Mutating a minibinder against a Bacillales group-specific protein

The starting design is a 77-residue minibinder that lays its beta strands across a helix and a neighboring strand of its target, a group-specific protein from Bacillales. All structures and binding changes here are computed by a structure prediction model, and none is measured.

The target sequence, possibly one domain of the protein: MFDPAAFDNMKVVIEGALYDMDLDGEIAITNRNDIVNIAKMSRLFNISFTLPKVTCRLLTARIELEAKLENLAAELLSGSVSEKLAGCNVTLQFIFEHEDDAKHYQAVQGIITGIWGELRNITQSVEFNPLAEQRKVKNVVTIDFVRIIGEEQMDDLIEMTAFMLTTLTALENYISRKK

The starting binder: MRRIWDLILREKEEGIFNAIIFDDSNRVLRGRARFEGDRLVIYDLEDDPDRVLYVDEPKIIRANPDAGLIEVIVEVD

Structure prediction before any mutation:
């Protein structure tokens, strides 16, 4: 079992924040995964959630932690270079459907940048069924922090969950007013 | 028919837990729980509020006292 202390501690912090938000009625958890890739000696954990009572837009937020072999090794070996690699990669996603219209992509980018800042790597990836009569797209917005997050940033992890709720609310407000 | 549930227990009041239930059909349910001795009592289920489940052998997967988190696996009918 790959069991780096940083990964498990970060997982518990995210779980606690999100489980409390769910039990308080602020979000609704819809999925979680805790995966070990034995061939790569890596571990991946994610939780997905929605706003409560959102029925038809499939607006979903997801937070994902990944620890690769190099991150585990860095935690065990101790050193100035290894300290930079000790921890997890953190990725956030927001997943929803809308019409294929350039104004939506621009508006979504502005919303995400306004909340998360311009220094984050924010991308949009679009899927659609080319055989479908309606031109609806599944948009996956990804926020990548481009660095390893460690145990010393636990307060930042908790703050990220609050910003994710803010982001869901802003996206829901935009999507529900669309046209 | 036997069902397997994974419960996340968060203590709200002394001895009373709020529960998030991940069932074996990929549903996420909410309820409440308490321990009576060695057994777990699950109640106030959102999809069946009158049902009360008594589980004699809950399997504790993890308990993190600092985080106030208990995860159990239960078999229910």
């Amino acid at each position: 079992m790959f069991d780096p202390a940083a990964f498990d501690n970060m997982k518990v912090v995210i779980e606690g924040a999100l489980y409390d938000m769910d039990l308080d009625g602020e979000i609704a958890i819809t999925n979680r995964n805790d995966i070990v890739n034995i061939a790569k000696m890596s571990r991946l954990f994610n939780i997905s959630f929605t706003l409560p009572k959102v029925t038809c837009r499939l607006l979903t937020a997801r937070i994902e932690l990944e620890a690769k072999l190099e991150n585990l090794a860095a935690e065990l070996l101790s050193g100035s270079v290894s300290e930079k690699l000790a921890g997890c990669n953190v990725t956030l996603q927001f997943i929803f459907e809308h019409e294929d219209d350039a104004k939506h992509y621009q508006a979504v980018q502005g919303i995400i940048t306004g909340i998360w800042g311009e220094l984050r790597n924010i991308t949009q990836s679009v899927e659609f069924n080319p055989l479908a009569e309606q031109r609806k797209v599944k948009n996956v917005v990804t926020i990548d922090f481009v660095r390893i997050i460690g145990e010393e940033q636990m307060d930042d992890l908790i703050e990220m969950t609050a910003f994710m709720l803010t982001t869901l609310t802003a996206l829901e407000n935009y999507i529900s007013r669309k046209k | 028919m036997r069902r397997i549930w994974d419960l996340i227990l968060r203590e709200k009041e002394e001895g009373i837990f709020n529960a998030i239930i991940f069932d074996d059909s990929n549903r996420v349910l909410r309820g409440r729980a308490r321990f009576e001795g060695d057994r777990l009592v699950i109640y106030d289920l959102e999809d069946d509020p009158d049902r009360v489940l008594y589980v004699d052998e809950p399997k504790i997967i993890r308990a993190n006292p600092d985080a106030g988190l208990i995860e159990v696996i239960v078999e229910v009918d």

On the target's helix, Tyr19 meets binder residues Ile8, Ile20 and Leu69, while Leu23 meets Arg10, Asn18 and Ile20. The target's strand, from Ile29 to Arg32, lies against the binder's Phe22 and Val28. Salt bridges join the binder's Arg10, Arg30 and Arg62 to the target's Asp20, Asp22 and Glu15, respectively, and the binder's Asp6 and Glu71 to the target's Arg32. Each design below changes one binder residue and is compared with the parent sequence, the best one so far.

What does p.Ile8Leu do in the binder's first strand? Predicted affinity is much lower. Ile8 rests against the target's Tyr19, but with leucine the model cannot place the binder reliably. The two residues are the same size, so shape may be the issue: isoleucine branches next to the backbone, which suits a strand.

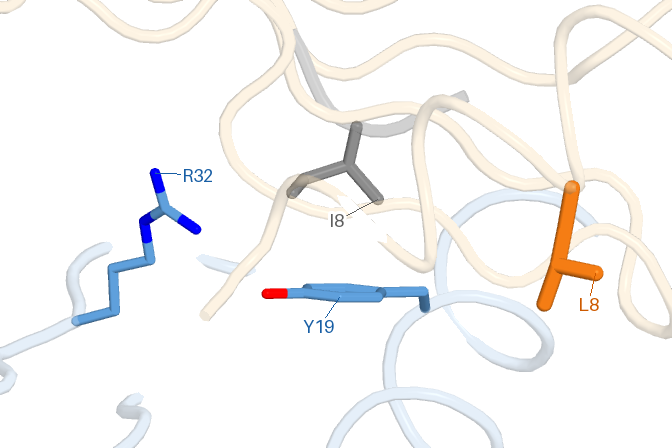
The p.Ile8Leu mutation overlaid on the parent's pose near Tyr19 and Arg32, with the old side chain gray, the new one orange and target residues blue. These views use one predicted model apiece and draw its polar contacts as dashes; only those that persist from model to model count as bonds in the text.

How does p.Phe22Gln fare in the second strand? It comes out far behind in the prediction. Phe22 lies against the target's Ile29 and Arg32, and the glutamine design has no dependable binding position. A flexible amide probably cannot replace the ring's broad, flat surface.

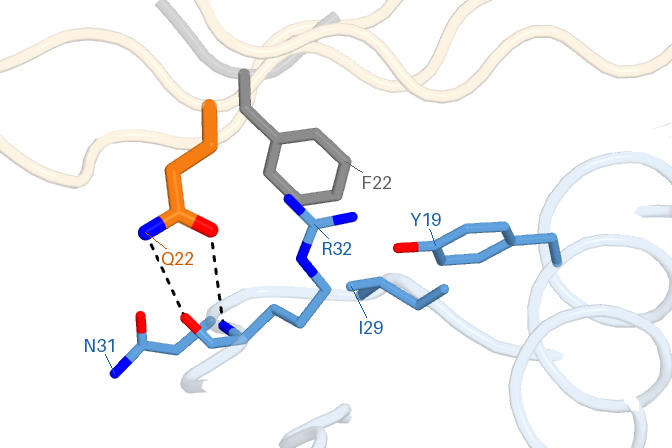
The p.Phe22Gln mutation with target residues Tyr19, Ile29, Asn31 and Arg32.

What about p.Ile20Leu, on the same strand? Predicted affinity falls steeply. Ile20 nestles among the target's Tyr19, Asp22 and Leu23, while leucine leaves the docking uncertain. Moving the side chain's branch point may spoil a close fit against the helix.

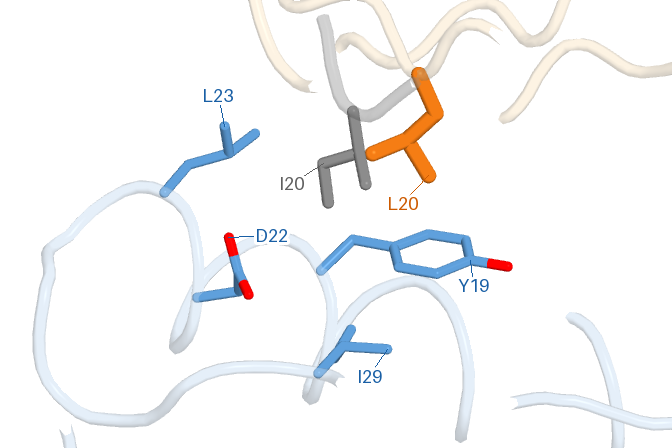
The p.Ile20Leu mutation on the parent's pose, beside target residues Tyr19, Asp22, Leu23 and Ile29.

What follows from the charge reversal p.Glu71Lys in the seventh strand? Predicted affinity is far lower. Glu71 forms a salt bridge with the target's Arg32, and with lysine no convincing complex emerges. Repulsion between two positive side chains is a likely cause.

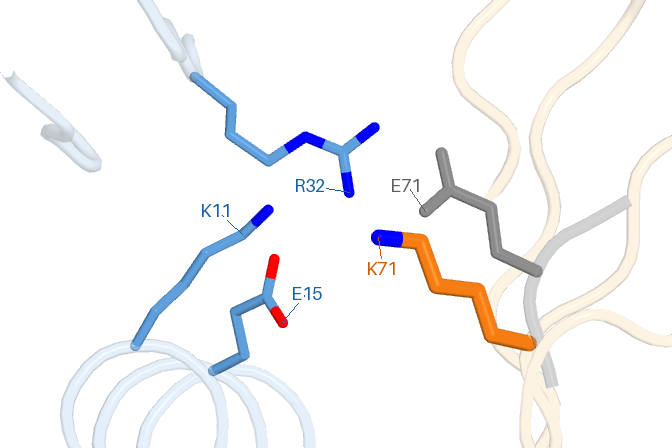
The p.Glu71Lys mutation with the target's Lys11, Glu15 and Arg32.

Where does p.Phe22Glu land? Well behind the parent sequence in the prediction. Glutamate could in principle pair with the target's Arg32, but the model finds no reliable arrangement. A charge seems a poor substitute for a ring that covers both that arginine and Ile29.

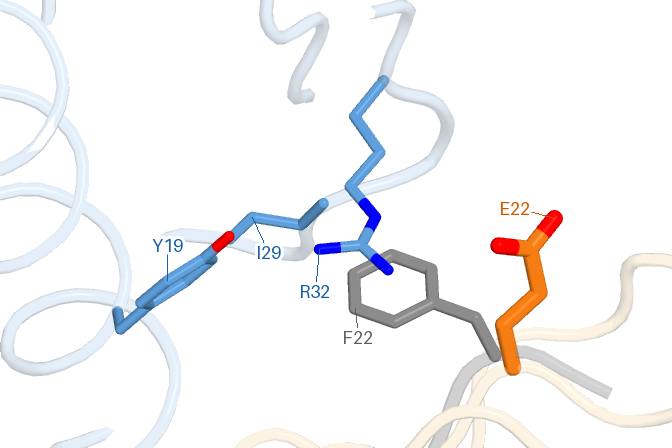
The p.Phe22Glu mutation on the parent's pose, near target residues Tyr19, Ile29 and Arg32.

How does the sixth strand respond to p.Arg62Tyr? Predicted affinity drops sharply. Arg62 has mixed surroundings, pairing with the target's Glu15 while sitting near the positive Lys11 and Arg32. Tyrosine removes both attraction and repulsion, and the binder's placement becomes doubtful. The lost salt bridge or the rigid ring could be responsible.

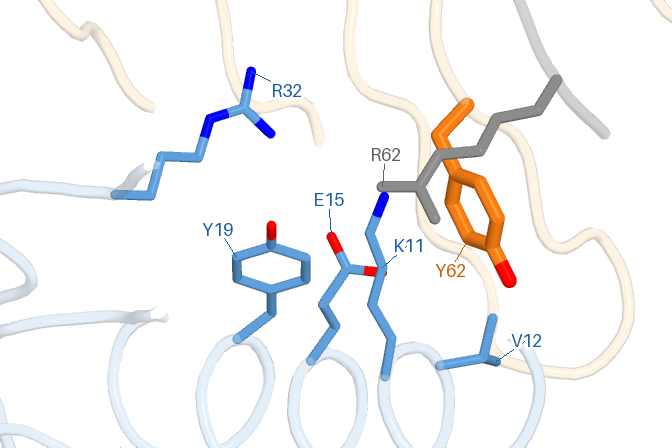
The p.Arg62Tyr mutation on the parent's pose, with target residues Lys11, Val12, Glu15, Tyr19 and Arg32.

What happens with p.Phe22Ser? This design trails by a wide margin in the prediction and has no trustworthy binding mode. Serine is probably too short to cover the target's Ile29 and Arg32 as the ring does.

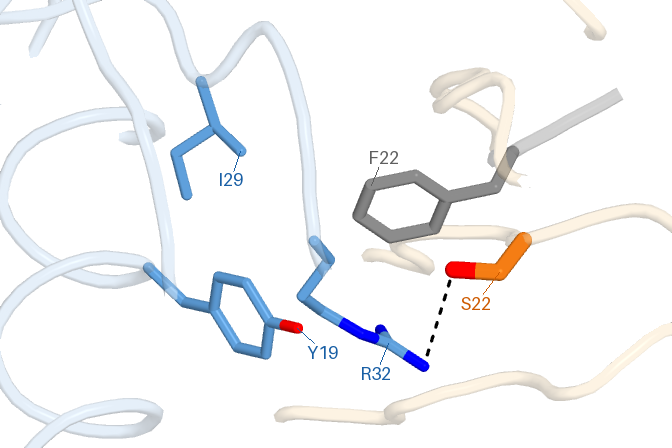
The p.Phe22Ser mutation with the target's Tyr19, Ile29 and Arg32.

And p.Leu69Ser, in the seventh strand? Predicted affinity is again much lower. Leu69 leans on the target's Tyr19, whereas the serine design cannot be docked with confidence. A small polar group presumably gives the tyrosine too little nonpolar surface.

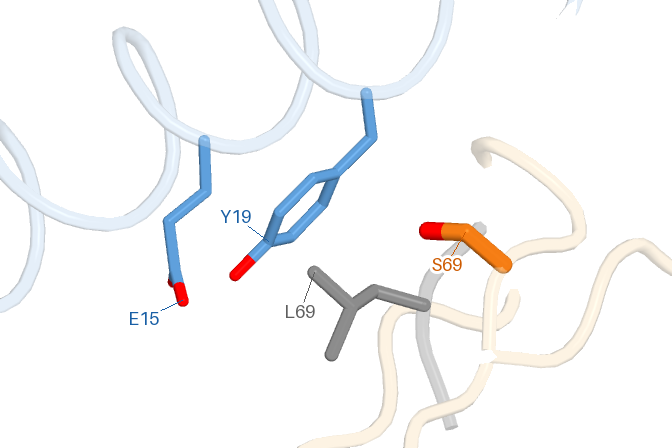
The p.Leu69Ser mutation on the parent's pose, beside the target's Glu15 and Tyr19.

What does p.Asn64Tyr bring to the sixth strand? A large loss in predicted affinity. Asn64 only grazes the target's Val12, yet tyrosine leaves the complex unresolved. So light a contact does not explain the result, though the ring may lack room.

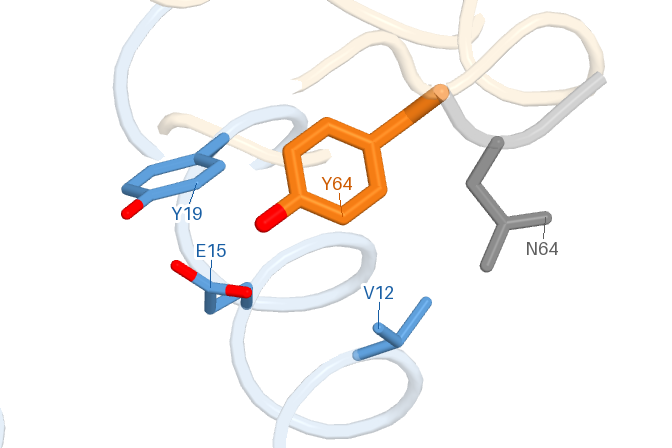
The p.Asn64Tyr mutation on the parent's pose, near target residues Val12, Glu15 and Tyr19.

How does p.Phe22Met compare? It too comes out far behind in the prediction, without a reliable position on the target. Methionine is sizable and nonpolar, so greasiness alone appears insufficient. Together, the substitutions here suggest that the target's Ile29 and Arg32 favor a flat aromatic face.

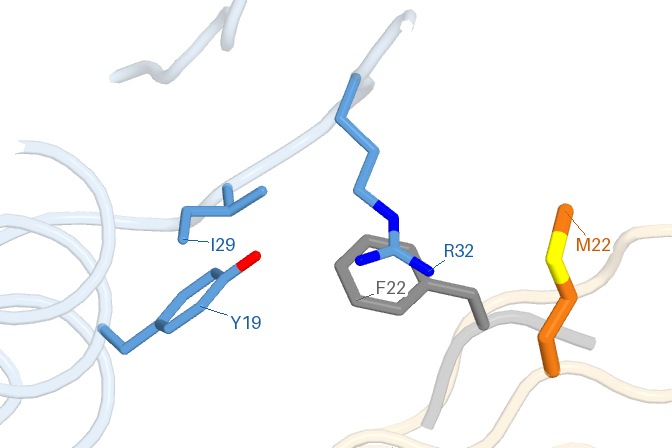
The p.Phe22Met mutation on the parent's pose, with the target's Tyr19, Ile29 and Arg32.

What is the effect of p.Ala19Pro in the second strand? Predicted affinity is far lower. The binder's Ala19 just brushes the target's Leu23, and with proline the model settles on no clear complex. Proline lacks a backbone NH and may distort the strand carrying the binder's Ile20 and Phe22.

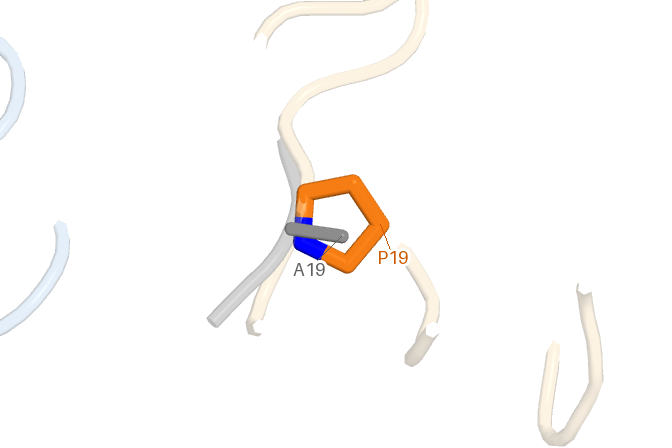
The p.Ala19Pro mutation, with no target residue close enough to be drawn.

What does p.Asp6Asn do in the first strand? Predicted affinity is much higher, and this design becomes the parent sequence. The salt bridge from Asp6 to the target's Arg32 gives way to a hydrogen bond from Asn6. That trade alone does not explain so large a gain. Possibly, with the binder's Glu71 also beside Arg32, a neutral partner suits the spot better than another acid.

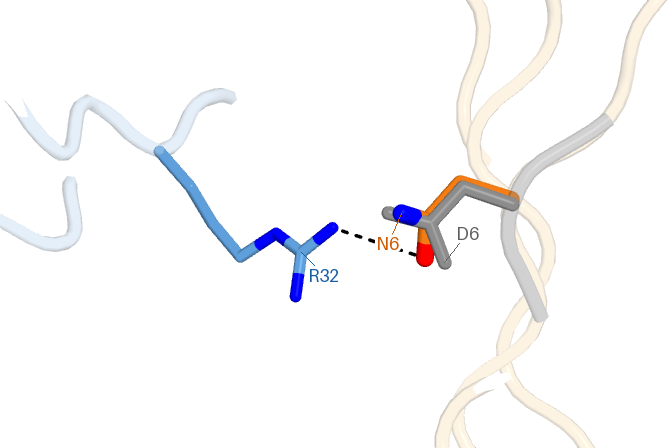
The p.Asp6Asn mutation with the target's Arg32.

How does the loop mutation p.Ala67Arg fare on this parent? It comes out ahead in the prediction and is carried forward alongside Asn6. Ala67 hardly reaches the target's Val12, whereas Arg67 lies along Gly16 and Ala17 and forms a salt bridge with Asp20. Its long chain seems well suited to crossing these small helix residues to reach the acid.

Other contacts adjust too. The binder's Arg10 gains a salt bridge to the target's Asp24, Val28 meets the target's Ile29, and Arg30 meets the target's Ala28. The binder's Asn18 leaves Leu23, and Arg62 loses both its Glu15 bridge and its closeness to Arg32, so the gain may be spread across the interface.

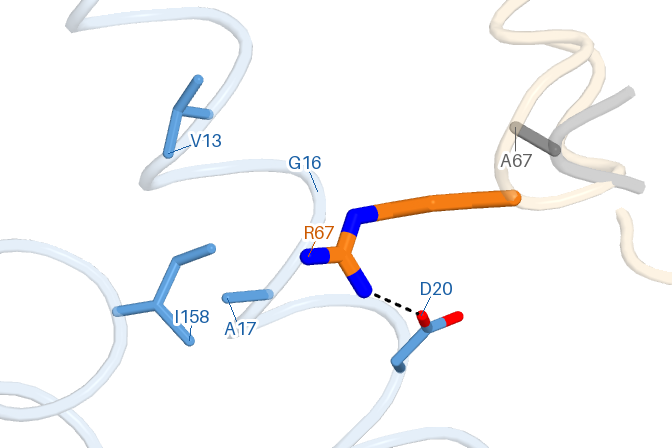
The p.Ala67Arg mutation, with the old binder laid onto the new pose near target residues Val13, Gly16, Ala17, Asp20 and Ile158.

What comes of p.Ile8Ala? Predicted affinity is much lower, and the parent sequence stays. Ala8 still touches the target's Tyr19, but the binder's Arg10 now contacts Gly16 and Tyr19 and gives up Asp24. The binder's Asn18 regains Leu23, while Arg30 loses Ala28 and Arg67 loses Gly16. Since leucine also fares poorly here, isoleucine's particular shape probably matters along with its bulk.

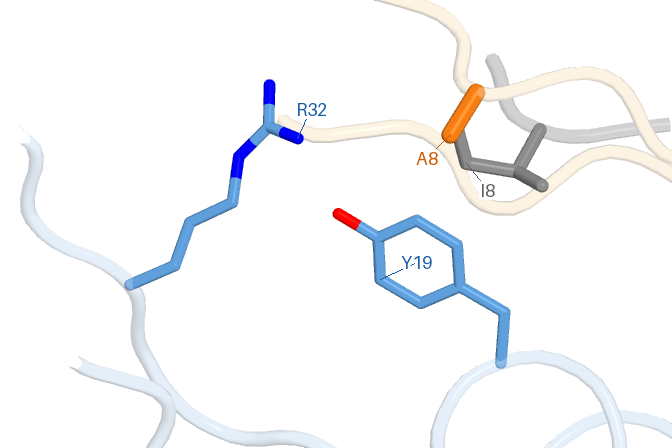
The p.Ile8Ala mutation with the target's Tyr19 and Arg32.

What about p.Val28Gly in the third strand? It falls far behind in the prediction and is not kept. Val28 sits against the target's Ile29 and Thr30, but glycine makes no lasting contact and the binder shifts. Arg10 and Asn18 rearrange as in the previous design, and the binder's Arg30 loses both Ala28 and its hydrogen bond to the backbone of Ile29. Valine likely steadies this edge through both its contacts and its preference for strands.

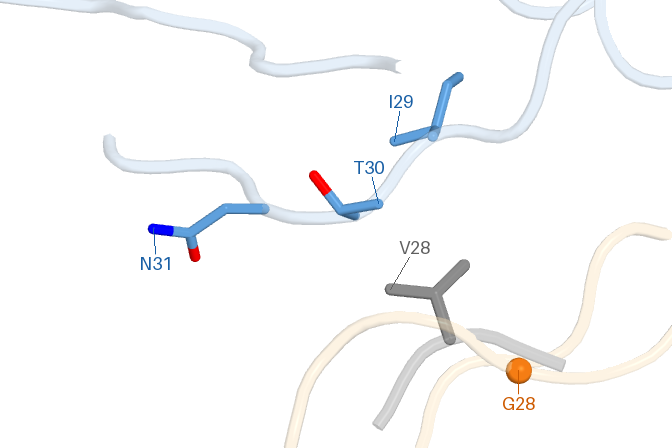
The p.Val28Gly mutation with target residues Ile29, Thr30 and Asn31.

The best design overall carries p.Asp6Asn and p.Ala67Arg. Its predicted affinity is much higher than the starting design's, and its interface is modelled with confidence.

Its sequence: MRRIWNLILREKEEGIFNAIIFDDSNRVLRGRARFEGDRLVIYDLEDDPDRVLYVDEPKIIRANPDRGLIEVIVEVD

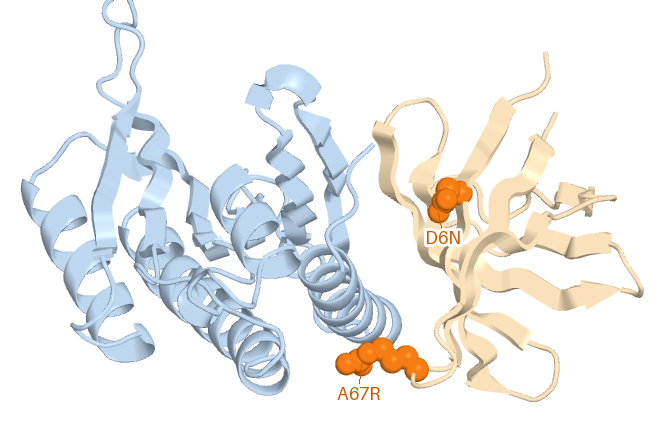
The final complex, with the target pale blue, the binder pale orange and the side chains that differ from the start as orange spheres.

For this target, the predictions favor a closely fitted nonpolar center. The binder's Ile8, Ile20 and Leu69 surround the target's Tyr19, while an aromatic Phe22 and a branched Val28 cover the target's strand. Around that center, binder arginines meet the helix's acids: Arg10 pairs with Asp20 and Asp24, Arg30 with Asp22, and Arg67 with Asp20. Near the target's Arg32, the favored binder residues are a neutral amide at position 6 and an acid at 71.

The predictions argue against shrinking the binder's central side chains, swapping its isoleucines at 8 or 20 for leucine, or giving up the ring at 22. They also disfavor lysine at 71, tyrosine at 62 or 64, and proline at 19.